# Reworking a minibinder against a DUF177 domain-containing protein

The target is a DUF177 domain-containing protein from Lentisphaerota.

Target sequence: MIRIFVNQVDFNGVKVSGKEKVADMEFVGLDSLVKLPETVDYDLTATQVNGGVLVSGRLEMDLECQCARCLKKYEYNVKCEEVCHFYETGANSEIDLTPELREDILITFPQNFICSSDCKGLCPVCGENKNVKSCRCGDFKEENSCWNELDKLALSSKKKVKKKK

Starting binder, a minibinder of 85 residues: SFERAYERLLRYLRRNPRYLKPSLLIAAMVRYGKKGLDFMFEHQKRRLRRVYEMIDNPRVKRIVKRILEAENFEELKRVIEEVMQ

Co-folded model of the target and the binder:
């Protein structure tokens, strides 16, 4: 739990920095291609303002991702530099930042899991990683491009057909 | 009503994990807009504009575009009711 005690916050700002266990942030619904680190780093400032507390700063964590095309593992740095949250100071003596910081992290997560923009993926015939080694499977298809006229079905599905049986 | 339309919008977006980010940001805009916290409302709206660039579904992209055109919370309420009719 990342929390701030309201009576310790002033007009000059108070640093709120450290590491939080990712398990305590209760991330749900994550892609199976992502492995979370043990901790997330936070570096925040809490400042007394008229009517409440303004919390600003950054969050950082390193994900281990698996490429959706070649299946190689790679690192992805999640860095949220736009943390900015306002908390009214009426009824509470402390503020739990965890829900809002969880949202900031989720908003910054990668949407696509590709190790590089030029990833060649796996050969669909032999399964070889084409970024590492060439295989002979692809050359046959180019020499038989006229066979692709049999696949007039590709024209009928130019736009992706969803939920087709 | 606004509350029904808003609930339906969030449910619609959250059916697909690909649209979790816009759903979270729209929820944040509504939270701060209800409180009259204009600075925070605009902050979340700027974040939503960046996410909008990455939306691939035309229907979802059109909905989020309409939401980004709202200049205040009262307009946002009308937009949400309209897109979820």
């Amino acid at each position: 739990m990342i929390r701030i005690f309201v009576n310790q916050v002033d007009f000059n700002g108070v640093k709120v920095s450290g590491k939080e266990k990712v398990a305590d942030m209760e991330f749900v619904g994550l892609d199976s291609l992502v492995k979370l680190p043990e901790t997330v780093d936070y570096d925040l400032t809490a400042t007394q303002v008229n009517g409440g507390v303004l919390v600003s700063g950054r969050l950082e964590m390193d994900l281990e991702c698996q490429c959706a095309r070649c299946l190689k593992k790679y690192e992805y740095n999640v860095k949220c530099e736009e943390v900015c949250h306002f908390y009214e100071t009426g009824a509470n003596s402390e503020i739990d930042l965890t829900p809002e910081l969880r949202e900031d992290i989720l908003i910054t997560f990668p949407q696509n899991f590709i190790c590089s923009s030029d990833c060649k993926g796996l050969c669909p015939v032999c399964g070889e990683n084409k970024n590492v080694k060439s295989c002979r499977c692809g050359d046959f298809k180019e020499e038989n491009s006229c066979w692709n006229e049999l696949d007039k079905l590709a024209l009928s599905s130019k736009k992706k057909v969803k939920k087709k049986k | 009503s606004f509350e029904r339309a808003y609930e339906r919008l969030l449910r619609y977006l959250r059916r697909n994990p690909r649209y979790l980010k816009p759903s979270l940001l729209i929820a944040a805009m509504v939270r701060y807009g209800k409180k009259g916290l204009d600075f925070m409302f605009e902050h979340q709206k700027r974040r939503l504009r960046r996410v909008y660039e990455m939306i691939d579904n035309p229907r979802v992209k059109r909905i989020v575009k309409r939401i980004l055109e709202a200049e205040n919370f009262e307009e946002l309420k009308r937009v949400i009711e309209e897109v979820m009719q």

Every structure described here, and every effect on binding, was computed with a structure prediction model and its scoring of the interface; nothing was measured.

## Helix 3 at Glu82 and Cys84

The first round introduced H43L into helix 3 of the starting design. Swapping in leucine was predicted to leave a far weaker binder of the target. In the starting design, the binder's His43 side chain hydrogen-bonded to the backbone of the target's Glu82 and lay against Glu82 and Cys84. Leu43 kept only the contact with Cys84. A likely reason is that leucine, being nonpolar, cannot replace the lost hydrogen bond. His43 stayed.

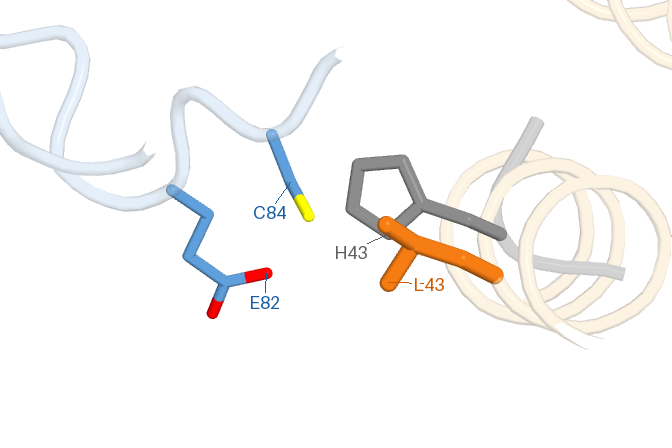
Binder substitution H43L beside target residues Glu82 and Cys84, with the old side chain in gray, the new one in orange and the target in blue. Here and below, any dashes link polar atoms that lie close in one sampled model; the text follows the consensus of the predictions, so the two can differ.

The next round tried H43I at the same position. With isoleucine introduced, the modelled complex was again much weaker. Ile43, like Leu43, rested against the target's Cys84 but lost both the hydrogen bond to Glu82's backbone and the contact with Glu82 itself. The shared loss suggests that this spot needs a polar side chain, whatever the shape of the nonpolar one offered instead. The working design was still the starting one.

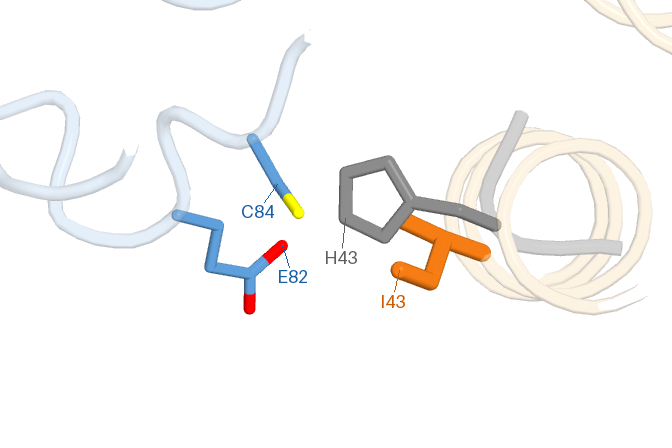
Binder substitution H43I beside target residues Glu82 and Cys84.

## Helix 2 at Ile107 and Phe109

K21Y changed a residue near the beginning of helix 2. For this variant, the predicted strength of binding shrank sharply. Lys21 of the binder had hydrogen-bonded through its side chain to the backbone of the target's Ile107 and Phe109, while also lying against Ile107. With Tyr21 the model could not settle on a placement of the binder, so no new contacts can be described. Tyrosine is bulkier than lysine and carries no charge, and it probably could not take over lysine's double role. Lys21 was retained.

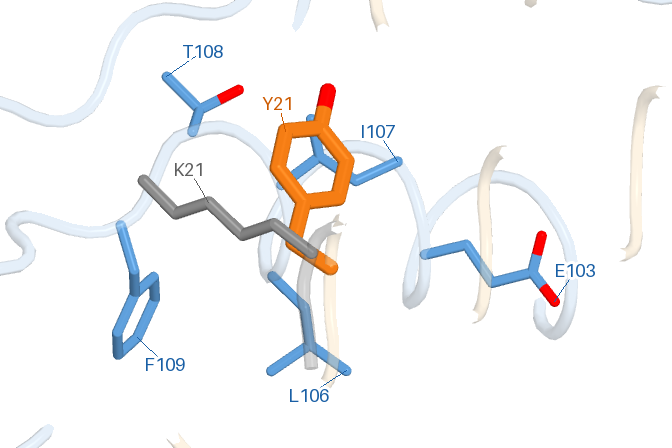
Binder substitution K21Y, laid onto the earlier design's pose, near target residues Glu103, Leu106, Ile107, Thr108 and Phe109.

## The end of helix 2 and the loop beyond it

Y32R/L37I paired a change in helix 2 with one in the loop that follows. Predicted binding affinity turned out lower, by a plain margin. Tyr32 had made only slight contact with the target's His85 and Phe86; Arg32 gained a hydrogen bond to His85. Ile37 held the same contact with Phe86 that Leu37 had made. The listed contacts therefore do not explain the decline, and the pairing hides which substitution was responsible. Neither was carried forward.

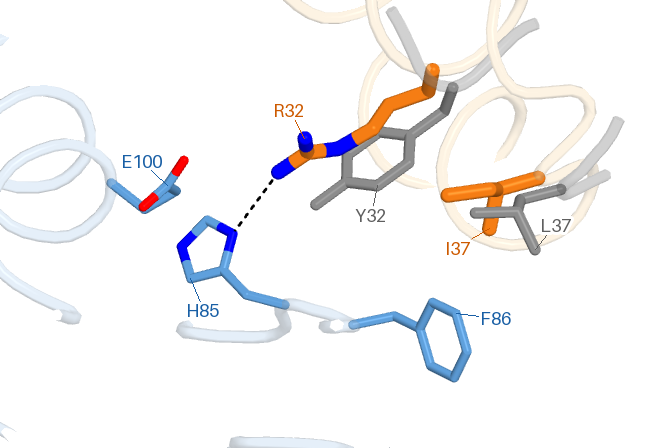
Binder substitutions Y32R and L37I near target residues His85, Phe86 and Glu100.

K35H altered a residue close to the end of helix 2. The variant behaved as a badly compromised binder in the predictions. Lys35 had only grazed the target's Glu88, and His35 made no lasting contact with the target at all. Histidine is shorter than lysine and usually less charged, which may account for the lost touch with an acidic residue. So small a contact hardly explains so large a drop, however. Lys35 remained in the working design.

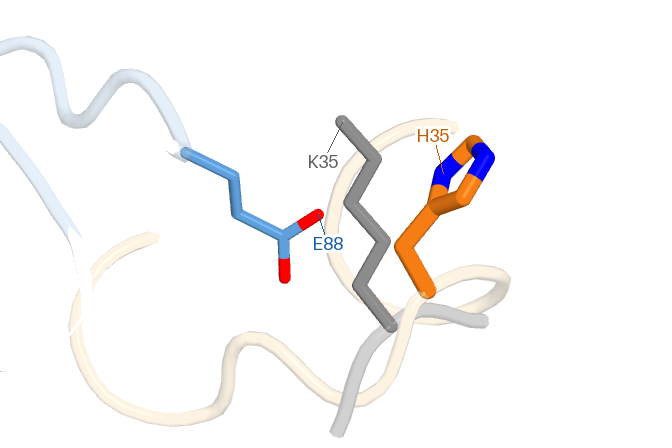
Binder substitution K35H beside target residue Glu88.

## Helix 3 at Asp104

In R47M, a charged residue of helix 3 became a nonpolar one. Swapping in methionine was predicted to leave a far weaker binder. Arg47 had formed a salt bridge with the target's Asp104, whereas Met47 made only marginal contact with Glu82. The binder's neighboring Arg46 did pick up a salt bridge with Glu82, but that gain evidently did not compensate. The simplest inference is that uncharged methionine leaves Asp104 without its partner. Arg47 was kept.

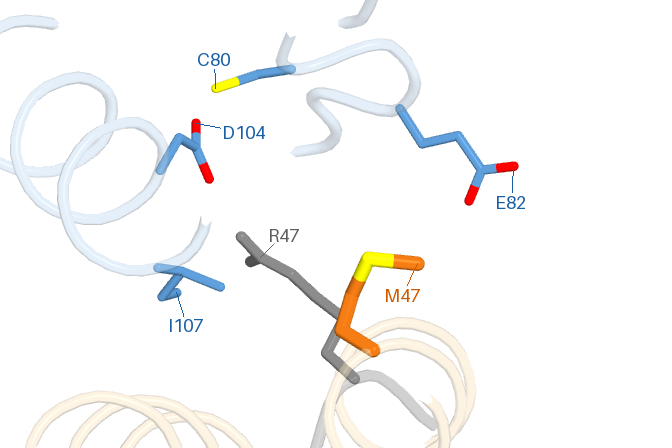
Binder substitution R47M near target residues Cys80, Glu82, Asp104 and Ile107.

## Helix 2 at Leu106 and Glu103

L20V trimmed a nonpolar side chain at the start of helix 2. When valine was introduced, the complex was predicted to be much weaker. Leu20 had made a slight contact with the target's Leu106, and Val20 made none that lasted. Valine is smaller, so it probably falls short of this nonpolar neighbor, although the loss of such a modest contact does not fully explain the size of the effect. The working design kept Leu20.

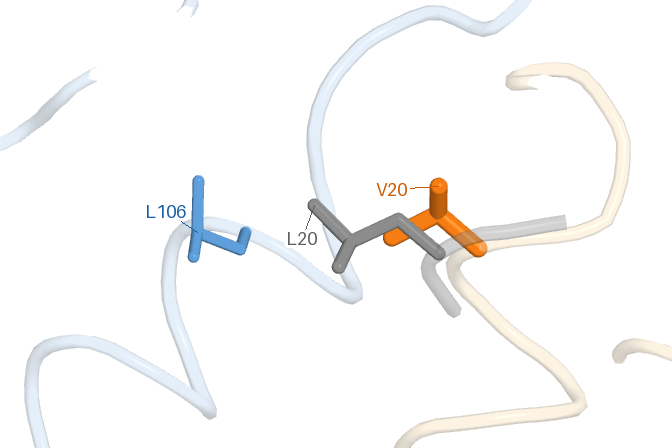
Binder substitution L20V beside target residue Leu106.

R31H/Y32F replaced two adjacent residues in helix 2. For this double variant, the predicted strength of binding shrank greatly. Arg31 had formed a salt bridge with the target's Glu103, and Tyr32 had lightly touched His85 and Phe86. The model found no reliable placement for the variant. Histidine is a weaker match than arginine for an acidic partner, which may have contributed, but the two substitutions were made together and their effects cannot be separated. Both original residues stayed.

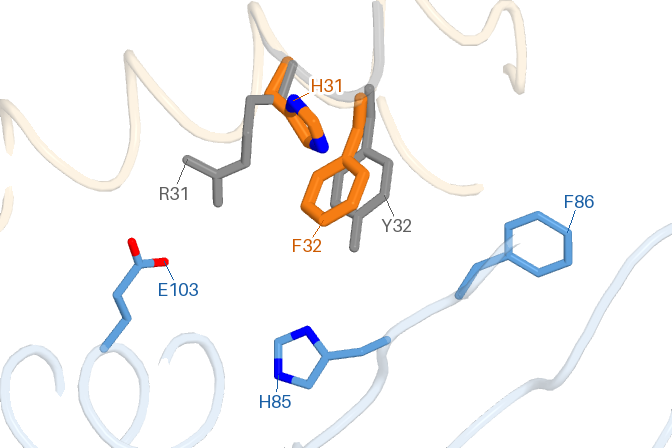
Binder substitutions R31H and Y32F, laid onto the earlier design's pose, near target residues His85, Phe86 and Glu103.

## Helix 3 from Glu82 to Asp104

R50K exchanged one positively charged residue of helix 3 for another. Predicted binding affinity turned out lower, though the drop was not among the large ones. Arg50 had formed a salt bridge with the target's Glu82, and Lys50 formed one too. The listed contacts thus give no reason for the decline; they show only that keeping the charge, and even the salt bridge, was not enough. Arg50 was retained.

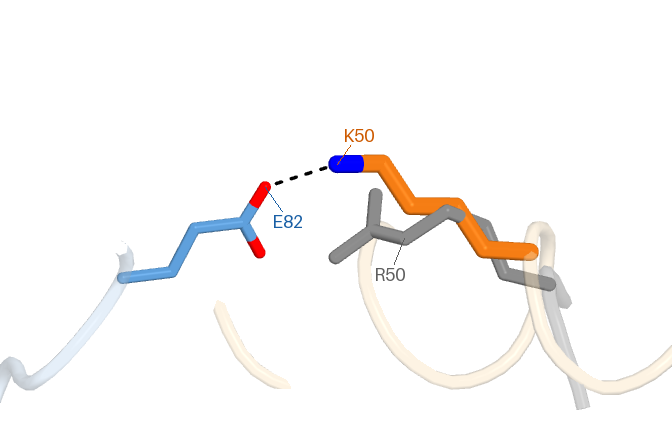
Binder substitution R50K beside target residue Glu82.

R47Q returned to the position facing Asp104, this time with a polar but uncharged side chain. The variant behaved as a severely compromised binder in the predictions. The salt bridge from Arg47 to the target's Asp104 could not be replaced in kind, and the model gave no dependable placement for the glutamine variant. Together with R47M, this suggests that position 47 needs positive charge, not merely polarity. The working design was still the starting one.

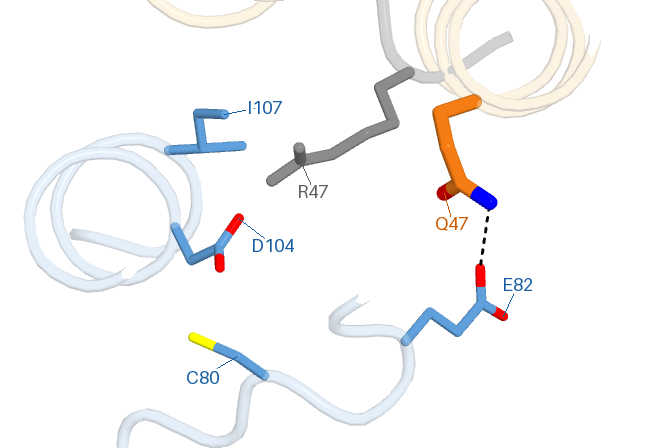
Binder substitution R47Q near target residues Cys80, Glu82, Asp104 and Ile107.

## The loop before helix 2 and the far end of the helix

P17Q/K35L joined a change in the loop before helix 2 to one near that helix's end. Swapping in the pair was predicted to leave a stronger binder of the target. Pro17 had no lasting contact, while Gln17 lightly touched the target's Gly29. Leu35 grazed Glu88 much as Lys35 had. Elsewhere, the binder's Tyr32 gained a side-chain hydrogen bond to the backbone of Phe86, and Met40 lost its contact with Phe86. These modest shifts do not show which substitution helped. Both entered the working design.

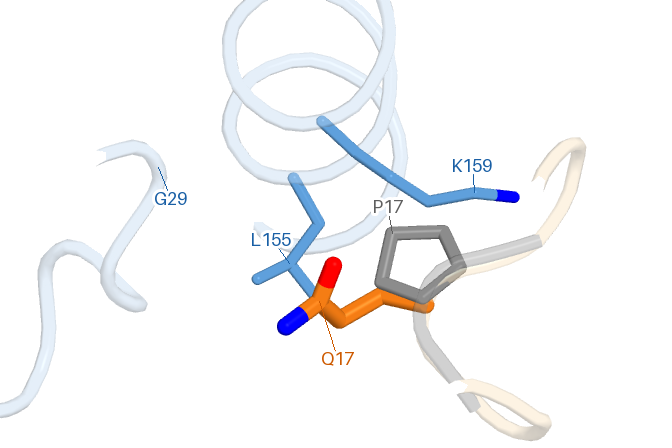
Binder substitutions P17Q and K35L, with the old binder laid onto the new pose, near target residues Gly29, Leu155 and Lys159.

N16L changed the neighboring loop residue. With leucine introduced, the complex was predicted to be much weaker. Asn16 had made no steady contact with the target, and the model reached no trustworthy placement for the variant, so the contacts offer no explanation. An exposed nonpolar side chain may suit this loop poorly, but that is only a possibility. Asn16 stayed, beside the newly adopted Gln17.

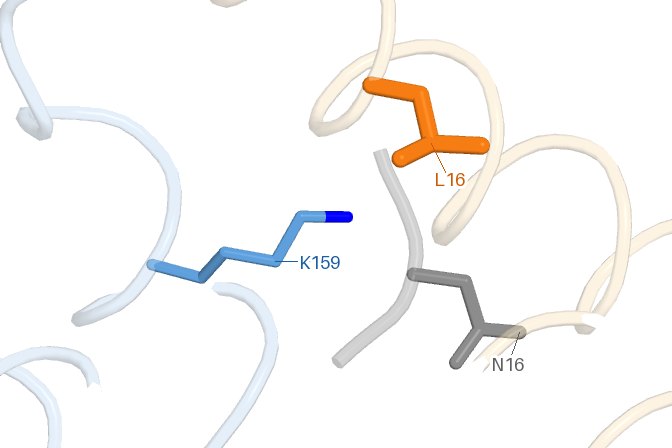
Binder substitution N16L, laid onto the earlier design's pose, near target residue Lys159.

## The middle of helix 2 at Glu103

A28Q placed a longer, polar side chain in helix 2. For this variant, the predicted strength of binding grew by a plain margin. Ala28 had made no steady contact, whereas Gln28 hydrogen-bonded to the target's Glu103. Other contacts appeared as well: Gln17's side chain hydrogen-bonded to the backbone of Gly29, Tyr32 hydrogen-bonded to His85, and Arg47 lay against Ile107. Glutamine probably helped by offering the polar group that alanine lacks. A28Q joined the working design.

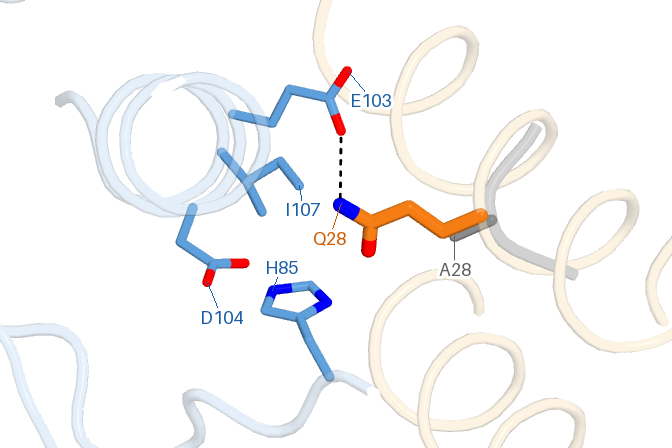
Binder substitution A28Q near target residues His85, Glu103, Asp104 and Ile107.

## Helix 3 against Cys84 and Phe86

M40I swapped one nonpolar residue of helix 3 for a more compact one. Predicted binding affinity turned out higher, again plainly so. Met40 had rested on the target's Cys84 and His85; Ile40 rested on Cys84 and Phe86. Tyr32 now lay against both His85 and Phe86. Arg31 exchanged a salt bridge with Glu100 and a hydrogen bond to Phe86's backbone for a salt bridge with Glu103, and Gln17 lost its hydrogen bond to Gly29. Isoleucine's compact shape may have made room for Tyr32. M40I was carried forward.

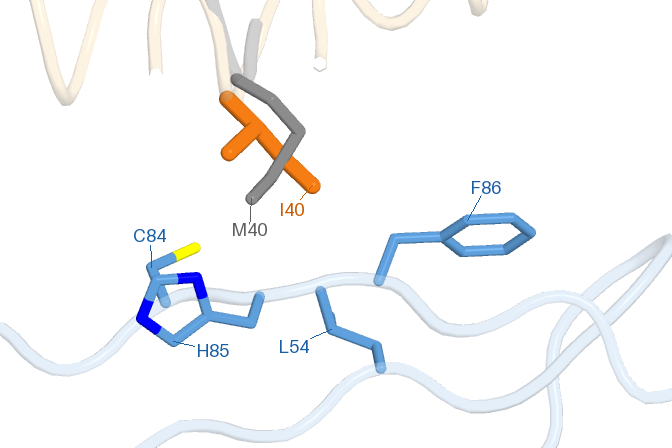
Binder substitution M40I near target residues Leu54, Cys84, His85 and Phe86.

F39W enlarged an aromatic side chain at the start of helix 3. The variant behaved as a binder equivalent to the working design, as far as the predictions could tell. Phe39 had only brushed the target's Cys84, while Trp39 lay against both Leu54 and Cys84. Meanwhile, Ile40 lost its contact with Phe86. The gain and the loss may have offset each other. With no predicted advantage, the substitution was not adopted.

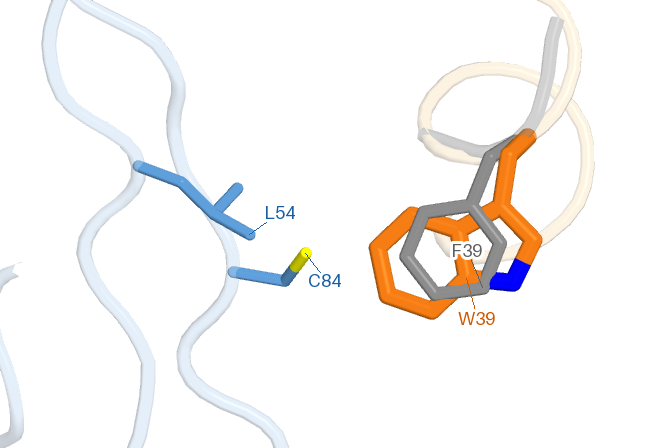
Binder substitution F39W beside target residues Leu54 and Cys84.

I40W put the same large aromatic residue one position further along. Swapping it in was predicted to leave a far weaker binder. Trp40 touched more of the target than Ile40 had, reaching Leu54, Cys84, His85 and Phe86. Yet Arg31 lost its salt bridge with Glu103, and Tyr32 lost its contacts with His85 and Phe86. Tryptophan's bulk probably displaced these neighbors, at a cost its own contacts did not repay. Ile40 stayed.

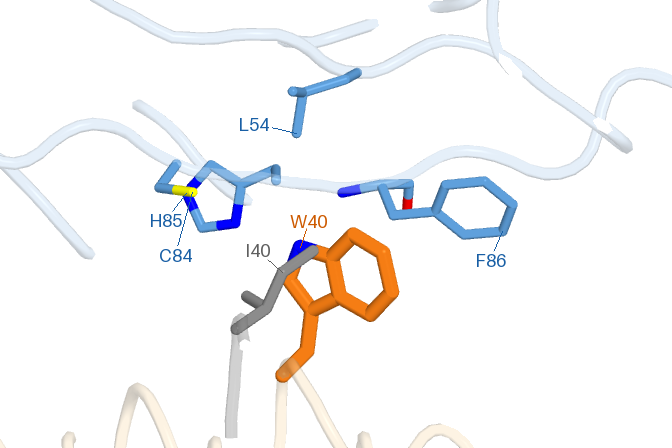
Binder substitution I40W near target residues Leu54, Cys84, His85 and Phe86.

## Helix 2 against Leu106 and Ile107

L24Y introduced an aromatic residue in helix 2. The modelled complex was much weaker with tyrosine in place. Leu24 had lain against the target's Glu103, Leu106 and Ile107; Tyr24 lost Leu106. Leu20 also lost its contact with Leu106, Gln28 its hydrogen bond to Glu103, and Arg31 its salt bridge there. New side-chain hydrogen bonds from Arg31 and Tyr32 to Phe86's backbone did not make up for this. Tyrosine is probably too large or too polar here. Leu24 was kept.

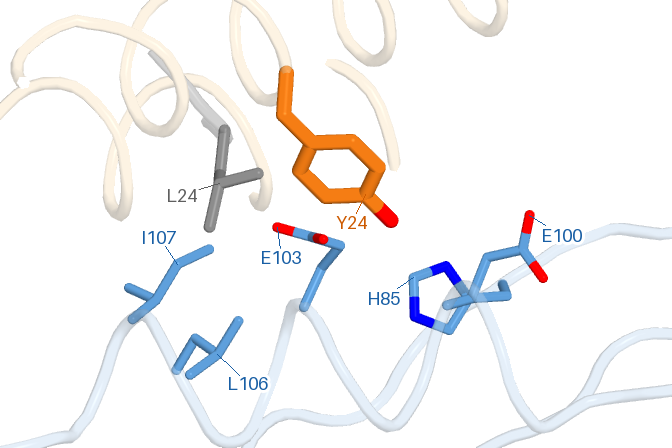
Binder substitution L24Y near target residues His85, Glu100, Glu103, Leu106 and Ile107.

L24F/R50P combined another aromatic residue at position 24 with a proline in helix 3. For this double variant, the predicted strength of binding shrank sharply. Phe24 touched Glu103, Asp104 and Ile107 but not Leu106, and Pro50 lost the salt bridge with Glu82. Leu20 lost its contact with Leu106, Arg31 its salt bridge with Glu103, and Tyr32 its contact with His85. Proline is uncharged and tends to disrupt helices, a likely handicap, but the share owed to each substitution is unknown. Neither was adopted.

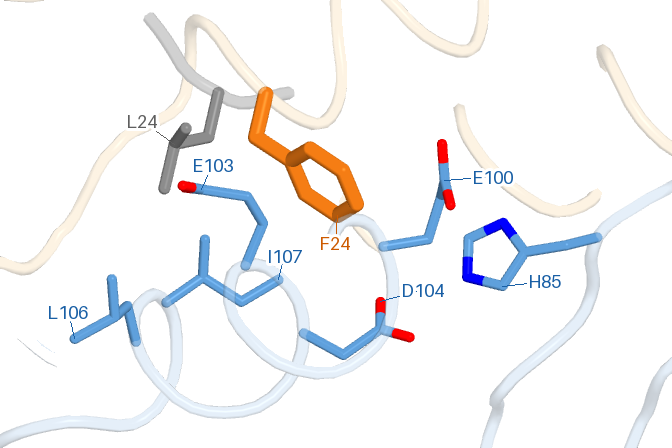
Binder substitutions L24F and R50P, with target residues His85, Glu100, Glu103, Asp104, Leu106 and Ile107 drawn.

## The final design

The best design overall was the one carrying P17Q, K35L, A28Q and M40I, predicted to bind far better than the starting binder.

Final binder sequence: SFERAYERLLRYLRRNQRYLKPSLLIAQMVRYGKLGLDFIFEHQKRRLRRVYEMIDNPRVKRIVKRILEAENFEELKRVIEEVMQ

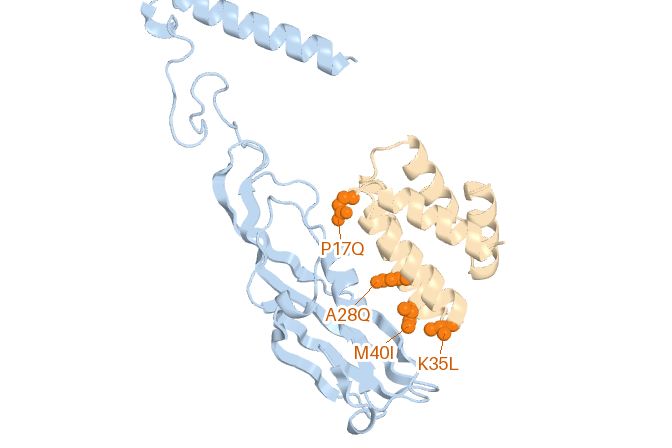
The whole final complex, with the target in pale blue, the binder in pale orange and the side chains that differ from the start shown as orange spheres.

## What this target wants from a binder

The predictions favor two helices that set positive and polar side chains around a small nonpolar core. On helix 3, position 47 needs arginine for Asp104, since neither methionine nor glutamine served. Position 50 favors arginine for Glu82, with lysine a poorer substitute. Position 43 needs histidine's polar contact with Glu82, which leucine and isoleucine both lost.

On helix 2, lysine is favored over tyrosine at position 21, and glutamine over alanine at position 28, where it reaches Glu103. Leucines suit positions 20 and 24, against Leu106 and its surroundings: valine did worse at 20 and tyrosine at 24, while phenylalanine at 24 was tried only alongside a proline. Arg31 and Tyr32 appear valuable, but they were never tested singly.

At position 40, compact isoleucine is favored over methionine, and tryptophan should be avoided, though position 39 tolerated it. In the loop, leucine at 16 is best avoided. Gln17 and Leu35 are favored only as a pair, their separate merits unknown. Above all, the predictions advise against giving up positive charge opposite the target's acidic residues, and against judging a bulky side chain by its own contacts while ignoring what its neighbors lose.